# Mutating a nanobody against a MaoC-like domain-containing protein from Alicyclobacillaceae

Target sequence: MKRQVEVGMELPELVKGPVTHTDLVKYSGASGDYNPIHTVESFAKAVGLGGVIAHGMLTMAYVGQLLTDYASNDADLVDYGVRFRSMVRPGDTITCKGTIVKVEPSDKGMLAYIQVQALTQNNEVVIKGNATLRFDR

Starting nanobody, numbered sequentially along the chain: DVQLQASGGGSVQAGGSLRLSCVASQNVSWFILAGWYRQVPGSQRERVALIIGFIPYYAGSVEGRFTISRDNAKNSIYLQMNNLKPEDSAVYYCRAYDRGNYWGQGTQVTVSS

A model of the two together, with the target as the first chain:
């Protein structure tokens, strides 16, 4: 085993942002999600959201990056799922965190089960989720 | 002119389940923004669960207990409410945005301890 992995270990935090309006325009194009809630300020206000919000998938990708950065060349991400809570807005800085909550043997090494979350600068939870990394022996 | 009809409320003991339904009188996209809000007398209406595009968002107080879903063929959205708590008692309103803002009339949910 190349890396020591134990229950209670915290992943190195990943900080993204501040998110910009330009980031959202780019992500709409890259993802094909053209819901005007994400890019048109007057529309998002008319809908009652107070302004544009980031795509949920963008924020999920930030937490995905936390996991793949931690896995590096030592593990494979074999399961990853999230639940969304708060919306992300231009100007928000997103801190991604993860904690190992279970470790168990597998055929070629071990599985690490990780609880993840992402929070804004105001400590509002944007995402909660779970992931599994498989470490080779 | 789109009208939303919310139904499925009622009385249930804590720990119980209810399923709310919201049907539109004519086809709506449900894609821009759709979901459920609730209101206790004397308080502002609060977001419970929304779908924006394909992504569901849940208030922290209902996370893991409630599930929003959409059935475009039936022109409806639903809220499955499990493990209900007295704090979930409220009038529940459905909402859709499709070229305009549409609200249902509300359905009462009462959870007794």
């Amino acid at each position: 085993m190349k890396r020591q992995v134990e229950v209670g270990m915290e992943l190195p935090e990943l900080v993204k942002g501040p998110v910009t309006h330009t980031d959202l325009v780019k992500y709409s194009g890259a993802s094909g999600d053209y819901n005007p809630i994400h890019t048109v300020e007057s529309f998002a206000k008319a809908v009652g959201l107070g302004g544009v919000i980031a795509h949920g998938m963008l924020t999920m990708a930030y937490v995905g990056q936390l996991l793949t950065d931690y896995a590096s060349n030592d593990a494979d991400l074999v399961d990853y799922g999230v639940r969304f809570r708060s919306m992300v807005r231009p100007g928000d800085t997103i801190t991604c965190k993860g904690t190992i909550v279970k470790v168990e043997p597998s055929d070629k090494g071990m599985l690490a089960y990780i609880q993840v979350q992402a929070l804004t600068q105001n400590n509002e939870v944007v995402i909660k989720g779970n992931a599994t990394l498989r470490f080779d022996r | 002119d789109v009208q939303l009809q919310a139904s499925g409320g009622g009385s249930v003991q804590a720990g119980g389940s209810l399923r709310l339904s919201c049907v539109a009188s004519q086809n709506v996209s449900w894609f821009i923004l759709a979901g459920w809000y609730r209101q206790v007398p004397g308080s502002q209406r609060e977001r419970v669960a929304l779908i924006i595009g394909f992504i569901p968002y849940y208030a922290g107080s209902v996370e893991g207990r409630f599930t929003i879903s959409r059935d475009n063929a039936k022109n409806s959205i639903y809220l499955q409410m499990n493990n209900l708590k007295p704090e979930d008692s409220a009038v529940y309103y459905c909402r859709a945005y499709d070229r305009g803002n549409y609200w249902g009339q509300g359905t009462q949910v009462t959870v007794s301890s």

Every structure and binding outcome described here was computed rather than measured.

## Leucine at 31, methionine at 33, phenylalanine at 97

The first design gave the nanobody leucine in place of Phe31, methionine in place of Leu33 and phenylalanine in place of Tyr97. It was expected to reduce affinity sharply relative to the starting sequence, which remained the baseline.

Originally, Phe31 lay against target Asn35, Leu33 against target Ile37, Val47 and Leu49, and Tyr97 against target Phe43 and Val47. The mutant could not be placed reliably, suggesting that this largely nonpolar patch needed more than hydrophobicity alone.

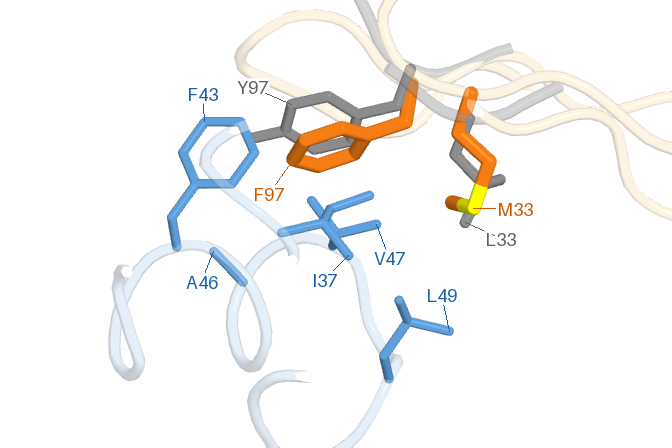
Phe97 and Met33, overlaid on the earlier pose near target Phe43, Val47 and Leu49, with old side chains gray, new ones orange and target residues blue. In every panel, a dashed line is a polar contact in that particular model; the text goes by what most predictions agree on, which may be fewer bonds.

## Valine at 32, threonine at 55

Valine in place of Ile32 and threonine in place of Ile55 were together expected to enhance affinity, and this design became the baseline.

In CDR1, Val32 kept the backbone hydrogen bond to target Asn35 and the contact with target Phe43, while trading target Pro36 and Ile37 for Val47. In CDR2, Thr55 still met target Gly56 and Phe84 but no longer Met57. Elsewhere, Leu33 lost target Ile37, and Tyr57 lost its hydrogen bond to the target's Gly56 backbone. The smaller, still beta-branched side chains may have fitted more easily, although the mostly lost contacts did not explain the gain.

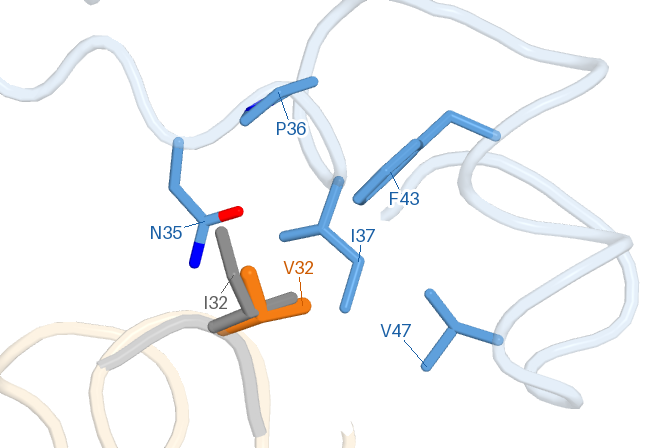
Valine in place of Ile32, with target Asn35, Pro36, Ile37, Phe43 and Val47.

## Phenylalanine at 53, serine at 58, asparagine at 59

Next came phenylalanine in place of Gly53, serine in place of Tyr58 and asparagine in place of Ala59. The combination was expected to reduce affinity greatly and was dropped.

Gly53 and Ala59 had only grazed target Asn35 and Arg85, respectively. Tyr58 had rested on target Arg83 and formed a backbone-to-backbone hydrogen bond with target Phe84. No dependable complex emerged, so crowding at position 53 and lost aromatic packing at 58 remained only possible causes.

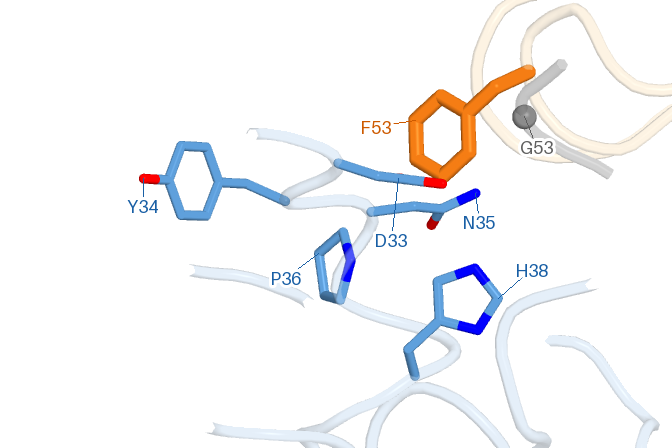
Phenylalanine in place of Gly53, overlaid on the earlier pose near target Tyr34, Asn35 and Pro36.

## Glutamate at 33, leucine at 57, alanine at 97

With glutamate in place of Leu33, leucine in place of Tyr57 and alanine in place of Tyr97, the design was expected to reduce affinity substantially. The baseline stood.

Leu33 had contacted target Val47 and Leu49, Tyr57 had covered target Phe84, Ser86 and Met87, and Tyr97 had met target Phe43 and Val47. The mutant's placement was uncertain. Putting a charge beside nonpolar residues while removing two aromatic rings plausibly disrupted both patches.

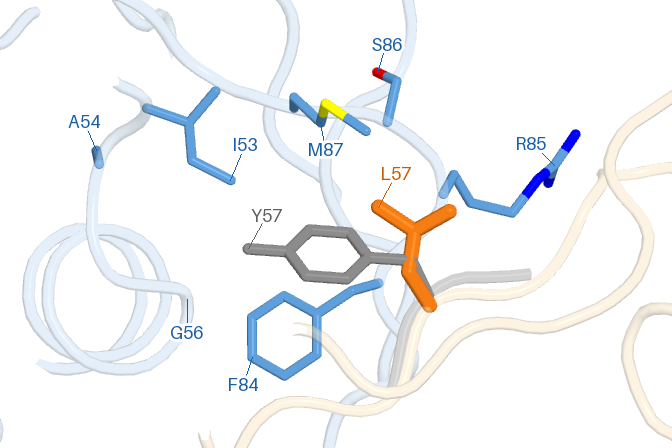
Leucine in place of Tyr57, with target Phe84, Ser86 and Met87.

## Valine at 52, serine at 55, aspartate at 59

This design combined valine in place of Ile52, serine in place of Thr55 and aspartate in place of Ala59. Affinity was expected to stay about the same, and the mutations were not kept.

Val52 retained target Ile37 but lost target Ile53 and Met87, while Ser55 retained target Phe84 but lost target Gly56. Asp59, like alanine, only brushed target Arg85 and formed no salt bridge. The trimmed contacts seemed dispensable, at least in this combination.

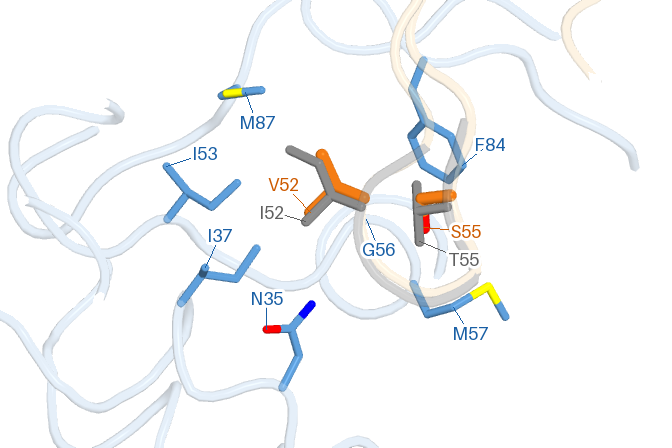
Val52 and Ser55, with target Ile37, Ile53, Gly56, Phe84 and Met87.

## Glycine at 54, leucine at 56, tyrosine at 98

Glycine in place of Phe54, leucine in place of Pro56 and tyrosine in place of Asp98 were expected to enhance affinity. All three entered the baseline.

Positions 54 and 98 had no consistent target contact before or after, and position 56 only skimmed target Phe84. The changes appeared elsewhere: Ile52 gained target Leu49 and Tyr97 gained target Ala46, while Phe31 and Val32 lost their interactions with target Asn35, and Leu33 lost target Leu49. Adding glycine and removing proline both loosen a backbone, so the loops may have settled differently, but no single mutation could be credited.

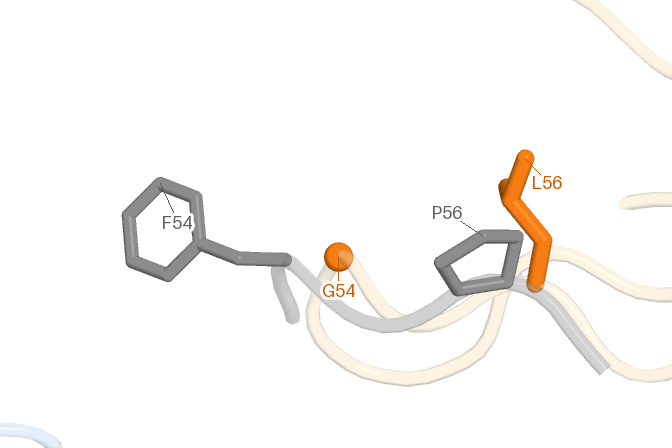
Leucine in place of Pro56 and glycine in place of Phe54, with no target residue near enough to draw.

## Isoleucine at 32, phenylalanine at 97

Pairing isoleucine in place of Val32 with phenylalanine in place of Tyr97 was expected to reduce affinity, so neither was retained.

Ile32 touched target Phe43 but, despite being larger than valine, lost target Val47. Phe97 preserved tyrosine's contacts with target Phe43, Ala46 and Val47, and nanobody Phe66 gained a backbone hydrogen bond to target Arg83. A poorer fit at 32 or the missing hydroxyl at 97 could have been responsible.

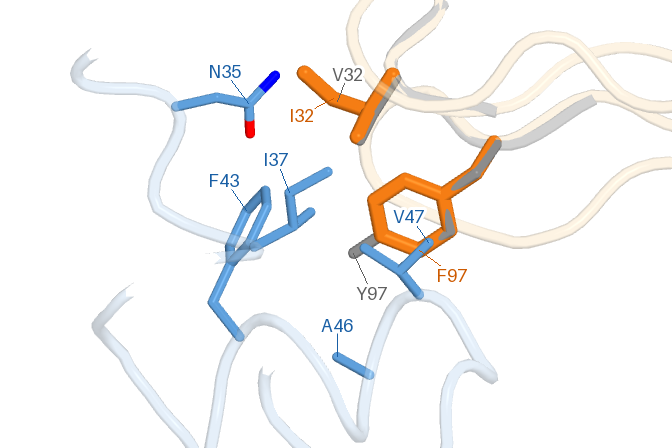
Ile32 and Phe97, with target Phe43, Ala46 and Val47.

## Tryptophan at 57, valine at 97

The next design carried tryptophan in place of Tyr57 and valine in place of Tyr97. It was expected to reduce affinity severely and was set aside.

Modelling gave no trustworthy arrangement. Tryptophan may have been too bulky for Tyr57's site on target Phe84, Ser86 and Met87, and valine too short to cover target Phe43, Ala46 and Val47 as Tyr97 had.

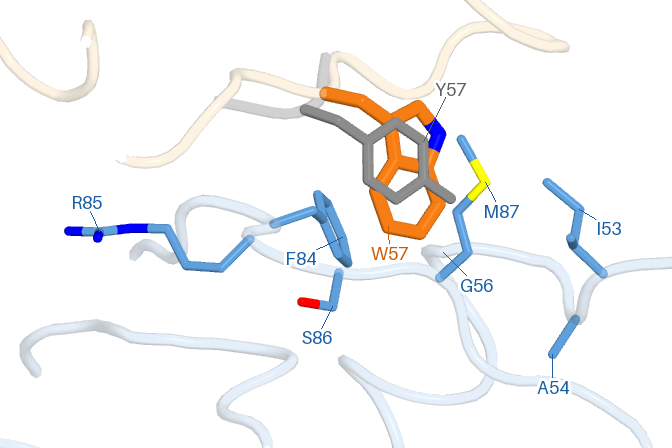
Tryptophan in place of Tyr57, with target Phe84, Ser86 and Met87.

## Phenylalanine at 57, aspartate at 101

Phenylalanine in place of Tyr57, together with aspartate in place of Asn101, was expected to reduce affinity markedly. The baseline was unchanged.

Phe57 still covered target Phe84, Ser86 and Met87. Asn101, however, had hydrogen-bonded to the target's Ala46 backbone, whereas Asp101 made no lasting contact, perhaps because a carboxylate cannot donate a hydrogen bond to a carbonyl. Tyr97 picked up a bond to that backbone but lost target Phe43. Target Val47 also lost both its packing with nanobody Leu33 and its hydrogen bond with nanobody Arg95.

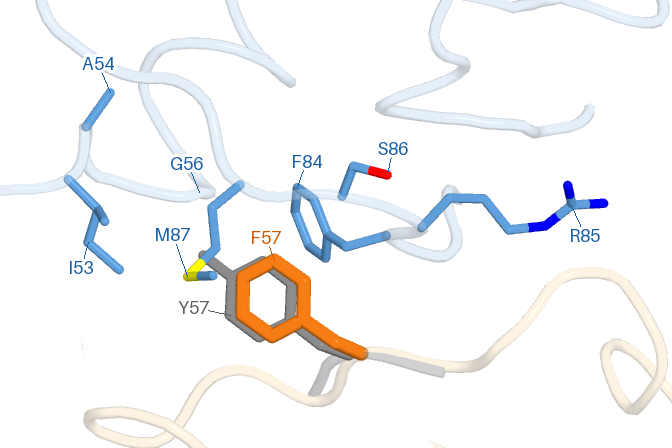
Phenylalanine in place of Tyr57, with target Gly56, Phe84, Ser86 and Met87.

## Leucine at 32, aspartate at 58

Introducing leucine in place of Val32 and aspartate in place of Tyr58 was expected to leave affinity essentially unchanged, and the baseline stayed.

Leu32 met target Phe43 and Val47 as valine had. Asp58 kept the backbone bond to target Phe84 and added salt bridges to target Arg83 and Arg85. Ile52 gained target Met87, and Asn101 bonded to the target's Val47 backbone. Meanwhile, Tyr97 lost target Phe43 and Ala46, and Glu63 stopped packing against target Arg85. These losses, or the cost of stripping water from charges, may have offset the gains.

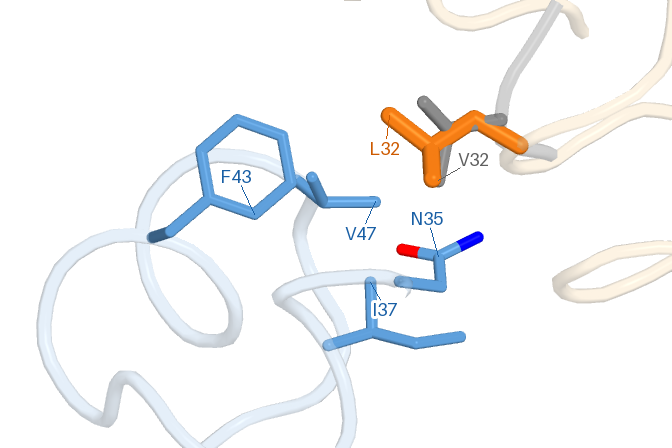
Leucine in place of Val32, with target Asn35, Ile37, Phe43 and Val47.

## Valine at 56, isoleucine at 97, leucine at 101

Valine in place of Leu56, isoleucine in place of Tyr97 and leucine in place of Asn101 were expected to reduce affinity greatly, and none was kept.

The modelled nanobody adopted a different pose. Val56 had no stable contact, Ile97 grazed target Leu77 and Tyr80, and Leu101 lay along target Leu77 through Tyr80. Losing both the ring and the hydrogen bond at target Ala46 probably freed CDR3 from its former site.

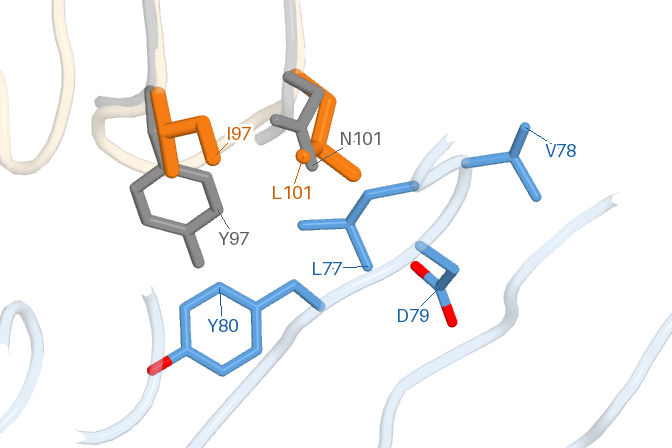
Leu101 and Ile97 near target Leu77, Val78, Asp79 and Tyr80, with the old nanobody overlaid on the new pose.

## Valine at 57, asparagine at 95

A design with valine in place of Tyr57 and asparagine in place of Arg95 was expected to reduce affinity steeply and was discarded.

No reliable complex was predicted. Valine offered less surface to target Phe84, Ser86 and Met87, and asparagine probably lacked the reach for arginine's hydrogen bond to the target's Val47 backbone.

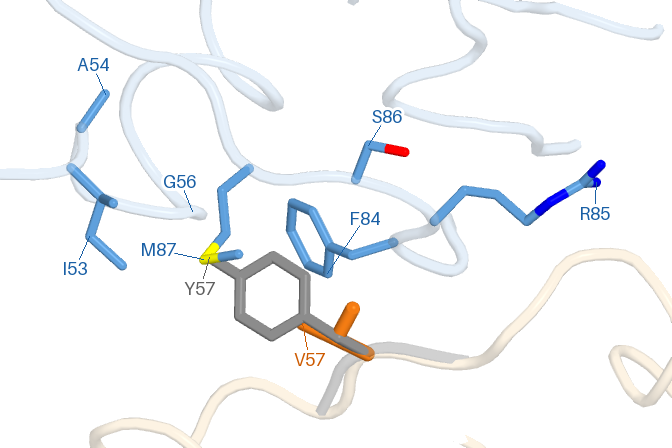
Valine in place of Tyr57, overlaid on the earlier pose near target Phe84, Ser86 and Met87.

## Phenylalanine at 33, serine at 56

Here the mutations were phenylalanine in place of Leu33 and serine in place of Leu56. Expected to reduce affinity strongly, they were not adopted.

Leu33 had sat against target Val47, while Leu56 had scarcely reached target Phe84. A rigid ring may have fitted poorly at 33, or serine may have altered CDR2, but the mutant's pose was too uncertain to tell.

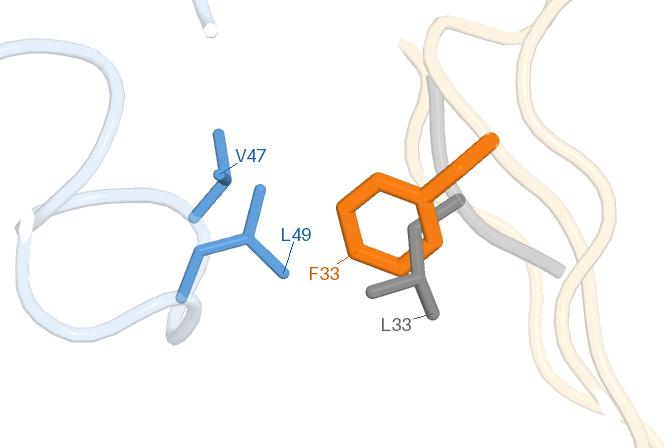
Phenylalanine in place of Leu33, with target Val47 and Leu49.

## Isoleucine at 55, proline at 56, phenylalanine at 57

Combining isoleucine in place of Thr55, proline in place of Leu56 and phenylalanine in place of Tyr57 was expected to reduce affinity sharply. The baseline held.

Ile55 kept target Phe84 and added target Gly56 and Met57, while positions 56 and 57 retained their partners, so the contacts did not explain the loss. Proline's rigidity or the missing tyrosine hydroxyl might have mattered.

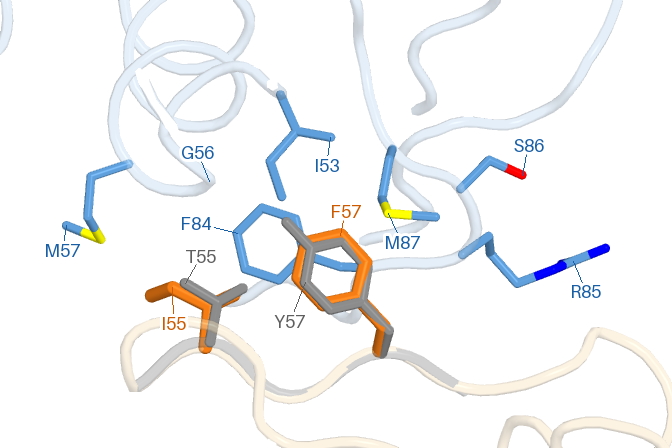
Phe57 and Ile55, with target Gly56, Met57, Phe84 and Met87.

## Arginine at 33 and 55

Arginine in place of both Leu33 and Thr55 was expected to reduce affinity by a wide margin and was not carried forward.

Arg33 kept target Val47, hydrogen-bonded to its backbone and reached target Gly48 and Leu49. Arg55 touched target Met57 as well as Phe84, while Tyr97 lost target Ala46. Placing charges against mostly nonpolar surfaces may have cost more than the added contacts returned.

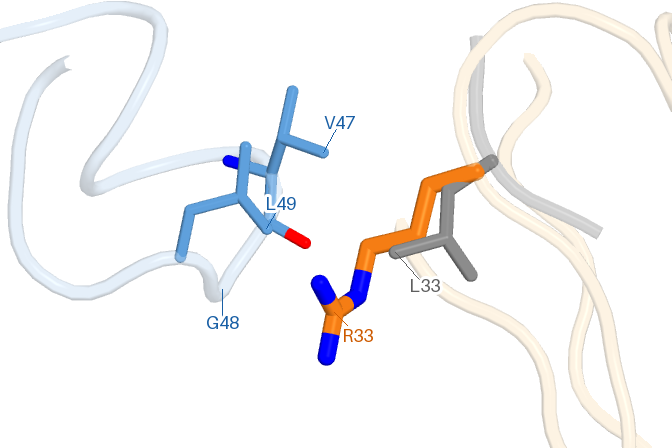
Arginine in place of Leu33, with target Val47, Gly48 and Leu49.

## The final design and what the target wants

The best design carried Val32, Gly54, Thr55, Leu56 and Tyr98. Its interface was confidently modelled, and the mutations together were expected to enhance affinity greatly over the start.

Final sequence: DVQLQASGGGSVQAGGSLRLSCVASQNVSWFVLAGWYRQVPGSQRERVALIIGGTLYYAGSVEGRFTISRDNAKNSIYLQMNNLKPEDSAVYYCRAYYRGNYWGQGTQVTVSS

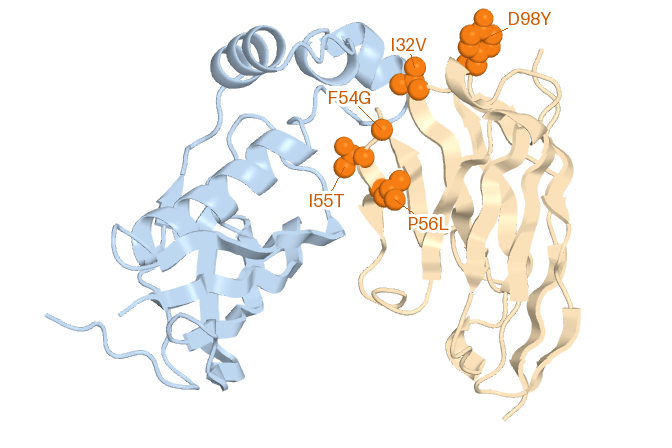
The final complex, with the target pale blue, the nanobody pale orange and side chains that differ from the start as orange spheres.

The predictions favored a binder that held two patches. Around target Phe43, Ala46, Val47 and Leu49, they favored aliphatic side chains at nanobody positions 32, 33 and 52, tyrosine at 97, and hydrogen-bond donors, Arg95 and Asn101, reaching the target backbone. Along target Arg83 to Met87, they favored nanobody Tyr57 for packing, a small residue at 55 and a backbone hydrogen bond from 58, which tyrosine or aspartate could supply. From the nanobody framework, Glu63 formed a salt bridge with target Arg85, and Arg47 bonded to that residue's backbone.

The predictions disfavored every design that replaced Leu33, Tyr57, Arg95, Tyr97 or Asn101, although none of these was mutated alone. They argued against charge or aromatic bulk at 33 and against even conservative replacement of Tyr57 or Tyr97. Extra contacts did not guarantee higher predicted affinity: the favored designs kept these anchors and adjusted the loop residues around them.